A minibinder against an IclR family transcriptional regulator

The target is an IclR family transcriptional regulator from an unclassified Amycolatopsis.

Target sequence: MEDLFQATSETVHLAVPDGREVLYLEKVSGHRQAPSRVAGRMPMHCTATGKVLLAFGPRNLVEEVLASPLERRTPHTVNAPGVLLSELARAKANGSAVEYEQTRVGYASVAIPLTGATGLTTGALSITAPTFRADVDKYAGLLAMVSHRITKTISAMRSSAGVP

Starting binder sequence: SRQLRELRRASRVFDRYKAMDVSGYSKEDKKLLTRYGLEVIENASKLREYREAGEPGLAEEAYRQLKKYRKLLKRVIRRLQS

All structures here are computed, and every statement about binding rests on a prediction for the modelled interface rather than on a measurement.

Design 1. K18→R, in the binder's first helix, is computed to be favorable. K18 lies against G82 and V83 in a target helix. Arginine keeps the contact with G82, gives up V83 and forms a hydrogen bond to target S86. Its longer side chain ends in a group rich in hydrogen-bond donors, so reaching the serine plausibly accounts for the gain. This design becomes the current lead.

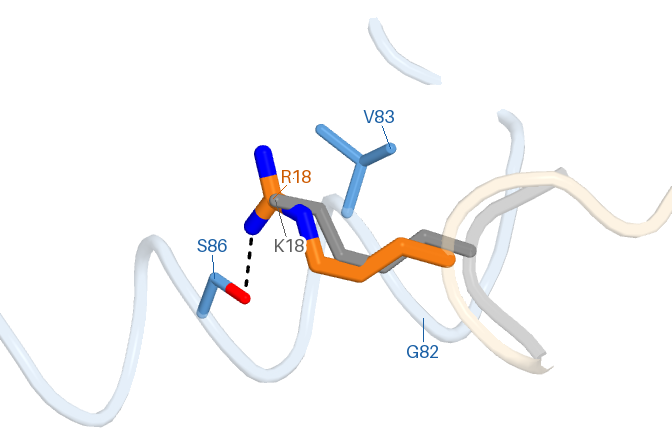
K18→R beside target G82, V83 and S86, with the old side chain in gray, the new one in orange and the target's residues in blue. The close-ups each come from a single predicted structure, whose polar contacts are dashed; the text follows the consensus of the predictions, so the two can differ.

Design 2. K27→E with L38→E, both in the binder's second helix, comes out far behind in the prediction. In the lead, K27 touches target A67 and forms a salt bridge with E64, although it also sits near the positive R20. L38 rests against target R59, V62 and L85. The mutant has no reliable placement, so only the old contacts offer clues. Glutamate at 27 could suit R20 but would repel E64, while glutamate at 38 would put a charge on a largely nonpolar patch. Either could be costly, and neither is kept.

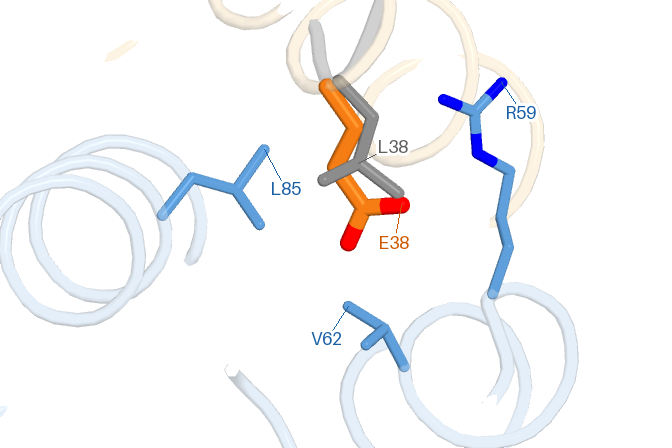
L38→E with target R59, V62 and L85, the variant laid onto the earlier design's pose.

Design 3. Combining R18→A, K27→M and L38→I gives a much poorer predicted binder, with no dependable pose. Alanine cannot make the hydrogen bond to target S86, and methionine cannot make the salt bridge to E64. Isoleucine stays hydrophobic but branches next to the backbone, which may change the fit against target V62 and L85. The loss cannot be assigned to any one mutation.

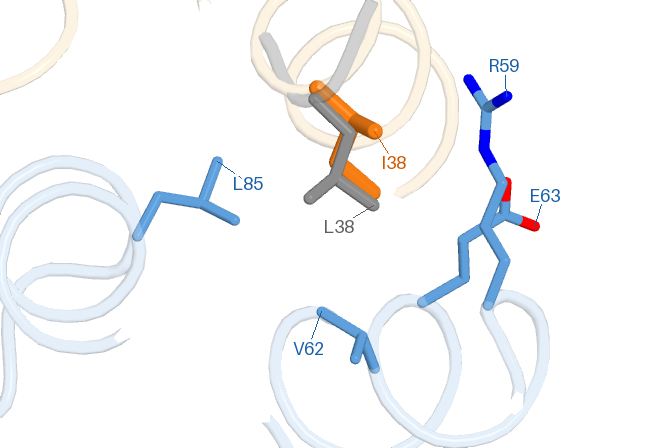
L38→I with target R59, V62, E63 and L85.

Design 4. R18→A together with L38→E is computed to be strongly unfavorable, and the binder's position is again uncertain. Binder K27 is intact this time, so a large loss does not require changing it. Removing the hydrogen bond to target S86 and bringing a charge against V62 and L85 remain likely but inseparable causes. Design 1 is still the current lead.

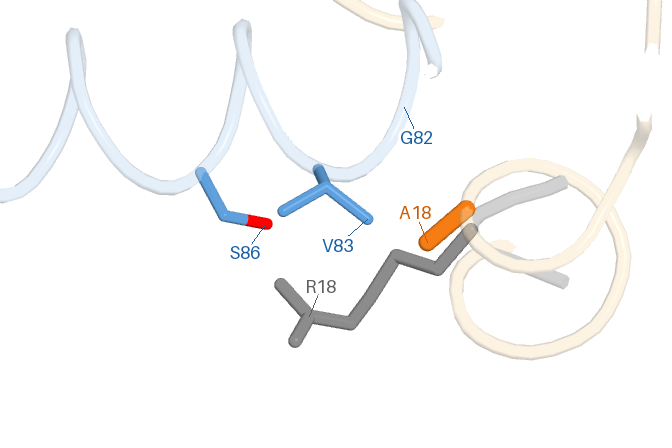
R18→A with target G82, V83 and S86, the variant laid onto the earlier design's pose.

Design 5. With R18→V, E39→D and E42→R, the design falls far behind in the prediction and has no trustworthy pose. In the lead, E39 and E42 on the second helix both form salt bridges with target R59. Aspartate keeps the charge at 39 but has less reach, and arginine at 42 would face a like charge. Valine at 18 also cannot hydrogen-bond to target S86. Disrupting the pairing with R59 is a reasonable explanation, though it is not isolated here.

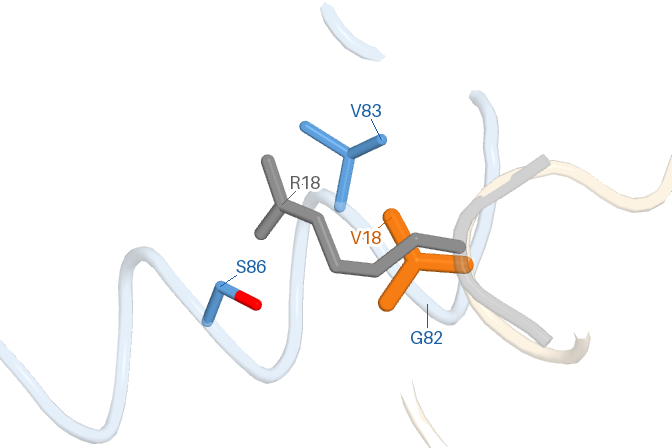
R18→V with target G82, V83 and S86, the variant laid onto the earlier design's pose.

Design 6. Y17→N, M20→V and E39→W together make a far poorer predicted binder. The lead's Y17, on the first helix, covers target P81, G82 and L85, a surface suited to a broad ring. Binder M20, in the following loop, only grazes target A80. The prediction settles on no clear arrangement for the mutant, but asparagine would cover less nonpolar surface, and tryptophan would forfeit the salt bridge from 39 to target R59. Those changes seem likelier causes than the loop mutation.

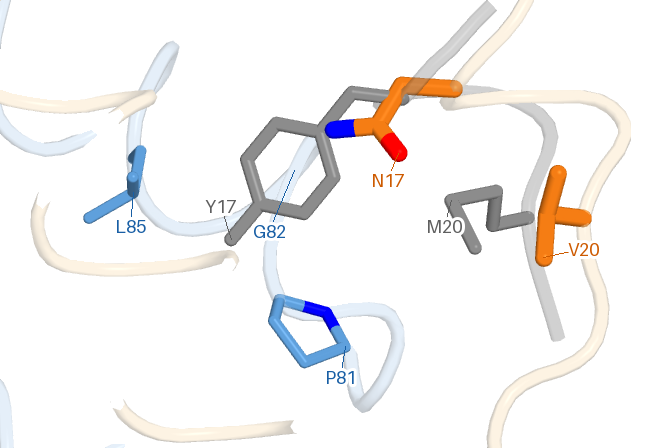
Y17→N and M20→V with target P81, G82 and L85, the variant laid onto the earlier design's pose.

Design 7. L38→M alone leaves the prediction essentially unchanged. Methionine meets the same target residues as leucine: R59, V62 and L85. Next door, binder E39 no longer lies snugly against R59. A flexible hydrophobic chain of similar size appears to serve this patch about equally well. Design 1 remains the current lead.

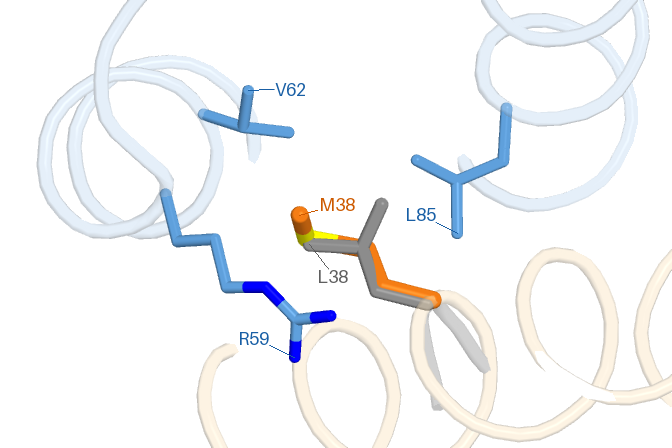
L38→M with target R59, V62 and L85.

Design 8. The combination of R18→K, T34→A and L38→M comes out ahead in the prediction. The restored lysine touches target G82, V83 and S86, without arginine's hydrogen bond. On the second helix, T34 meets target V62, E63 and L66, whereas alanine reaches only L66. M38 keeps leucine's partners. Elsewhere, binder F14 gains contact with target L85 as Y17 loses it, K27 leaves A67, and K31 leaves E63. The contacts do not readily explain the gain. L38→M is neutral alone and R18→K reverses a favorable step, which hints at T34→A, perhaps because alanine favors a helix, but the mutations may depend on one another. All three carry forward in the current lead.

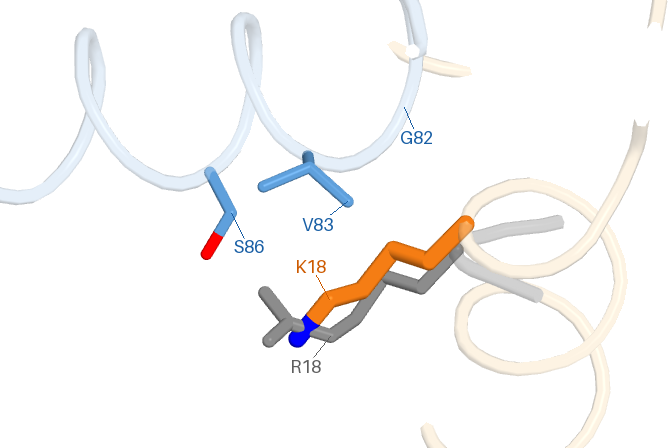
R18→K with target G82, V83 and S86.

Design 9. F14→Y plus K18→L, both on the first helix, is computed to be very unfavorable, and no convincing pose emerges. The lead's F14 rests on target L85, where tyrosine's added hydroxyl might lack room or a polar partner. Leucine at 18 replaces the long, charged chain that runs along target G82, V83 and S86. Like alanine and valine earlier, it appears only alongside other mutations, so a need for lysine or arginine here is an inference.

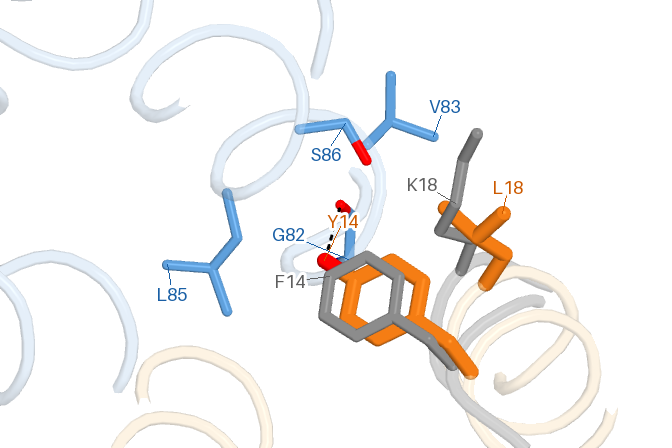
K18→L and F14→Y with target G82, V83, L85 and S86.

Design 10. M20→L with A34→V yields a better predicted binder. Valine keeps target L66 and recovers V62 and E63, the partners of the original threonine, with a methyl in place of threonine's hydroxyl. L20 makes no lasting contact with the target, where methionine only brushed A80. Binder F14 now also meets target G82 and M38 meets E63, while K18 loses S86. Fuller nonpolar packing at 34 is the simplest reading, although an indirect effect from the loop cannot be excluded. Both mutations are kept, making this the current lead.

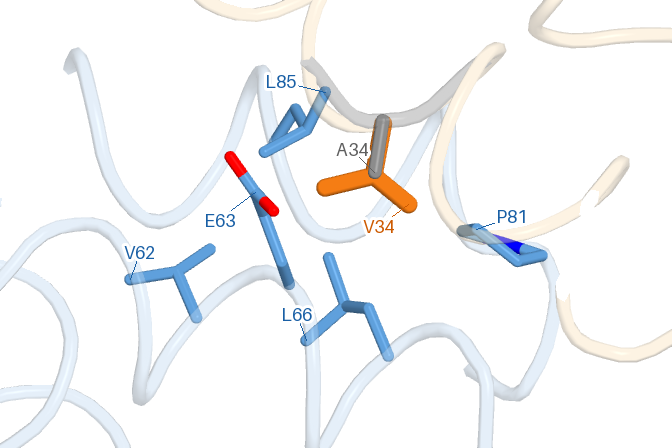
A34→V with target V62, E63, L66, P81 and L85.

Design 11. F14→M, V34→L and E42→D leave the design far behind in the prediction, without a reliable pose. Methionine removes the flat ring lying on target G82 and L85. Leucine may be too large for the space by target V62, E63 and L66, which accepts alanine, threonine and valine. Aspartate may be too short to hold the salt bridge to target R59. Their separate effects are unknown.

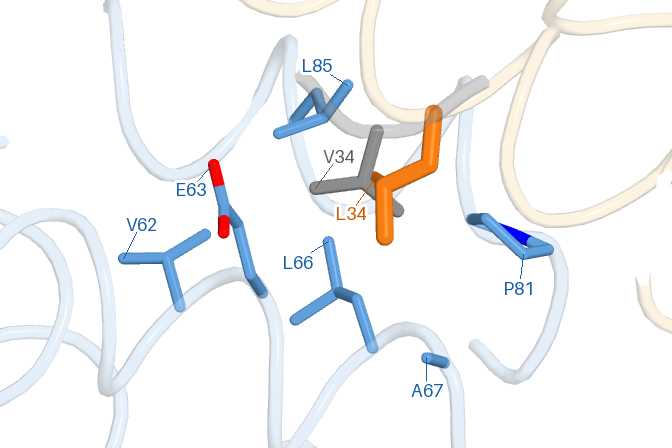
V34→L with target V62, E63, L66, A67, P81 and L85.

Design 12. On its own, E42→Y is computed to be strongly unfavorable. The salt bridge to target R59 disappears, and tyrosine lies against A89 and K92 instead. Other contacts shift: binder Y17 regains target L85 and I41 trades L85 for S86, while F14 loses G82 and M38 loses E63. The ring's new packing apparently cannot make up for the lost charge pair and the accompanying rearrangement. Design 10 stays the current lead.

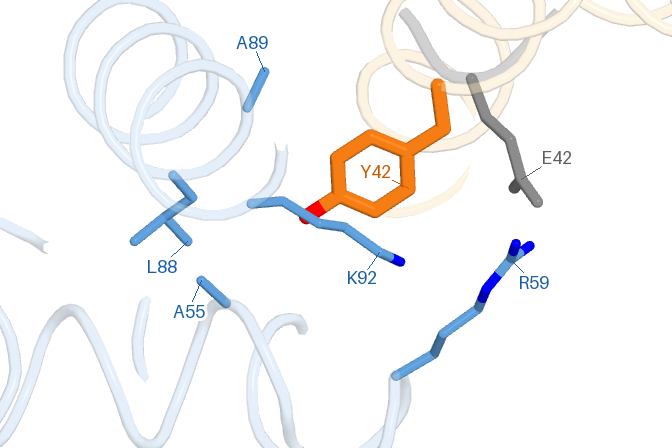
E42→Y with target A55, R59, L88, A89 and K92.

Design 13. Pairing F14→D with E42→N produces a much poorer predicted binder whose placement is uncertain. Aspartate would put a short, charged group where phenylalanine covers target G82 and L85. Asparagine can form hydrogen bonds but has no charge to pair with target R59. Either mismatch could explain the result.

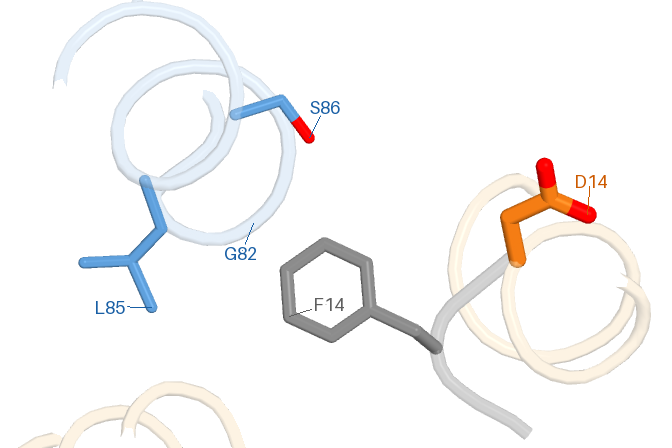
F14→D with target G82, L85 and S86, the variant laid onto the earlier design's pose.

Design 14. R35→I and E39→D, both on the second helix, come out far behind in the prediction. The lead's R35 lies against target E63 and forms a salt bridge with it, while E39 pairs with R59. There is no dependable pose to inspect, but isoleucine necessarily removes the first bridge and the shorter aspartate may strain the second. As in design 5, E39→D is not tested alone.

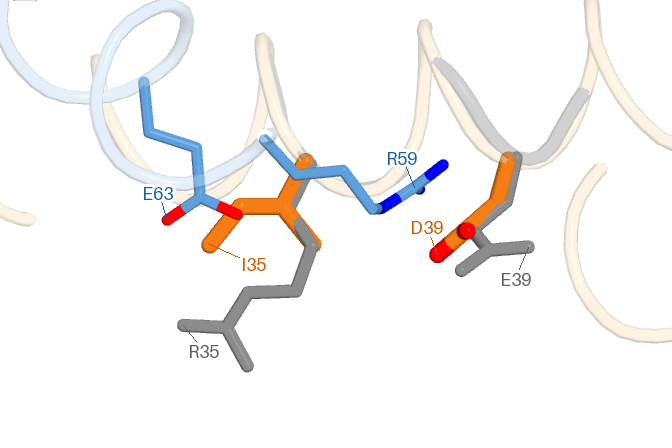
R35→I and E39→D with target R59 and E63, the variant laid onto the earlier design's pose.

Design 15. The single mutation E42→V makes a far poorer predicted binder, with no well-defined pose. Valine cannot form glutamate's salt bridge to target R59, and it is also less suited to a helix. Since both small valine and large tyrosine lose heavily on their own, the missing charge pair is the likeliest common cause.

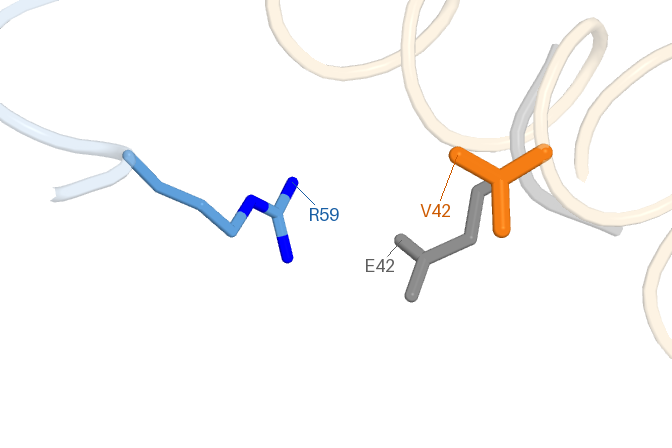
E42→V with target R59.

The best design overall is design 10. It differs from the start by M20→L, T34→V and L38→M, with position 18 back to lysine. It is predicted to bind far better than the starting design, and its interface is modelled with confidence.

Final binder sequence: SRQLRELRRASRVFDRYKALDVSGYSKEDKKLLVRYGMEVIENASKLREYREAGEPGLAEEAYRQLKKYRKLLKRVIRRLQS

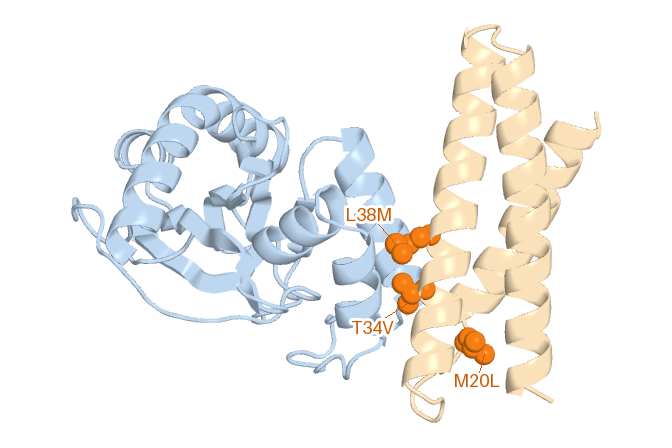
The whole final complex, with the target in pale blue, the binder in pale orange and the side chains that differ from the start as orange spheres.

The predictions favor a binder that covers the target's nonpolar patch and matches the charges beside it. On the second helix, that means a compact residue at 34, with valine in the best design, against target V62, E63 and L66. Methionine or leucine suits 38, against R59, V62 and L85, and I41 extends the coverage to A89. On the first helix, the best design keeps the rings of F14 and Y17 over target P81, G82 and L85, with a long basic residue at 18 beside G82 and V83. Binder V22 adds contact with P81 and K30 with A67, while loop position 20 needs no direct contact.

Among the charges, the clearest preference is glutamate at binder 42, paired with target R59. The best design also keeps E39 against R59, R35 against E63, and K27 and K31 against E64. The predictions argue most directly against replacing E42 with an uncharged side chain. With less certainty, because these mutations come only in combination, they disfavor shortening the glutamates, removing the basic residues, replacing F14 or Y17, enlarging 34 to leucine, and placing a charge or isoleucine at 38.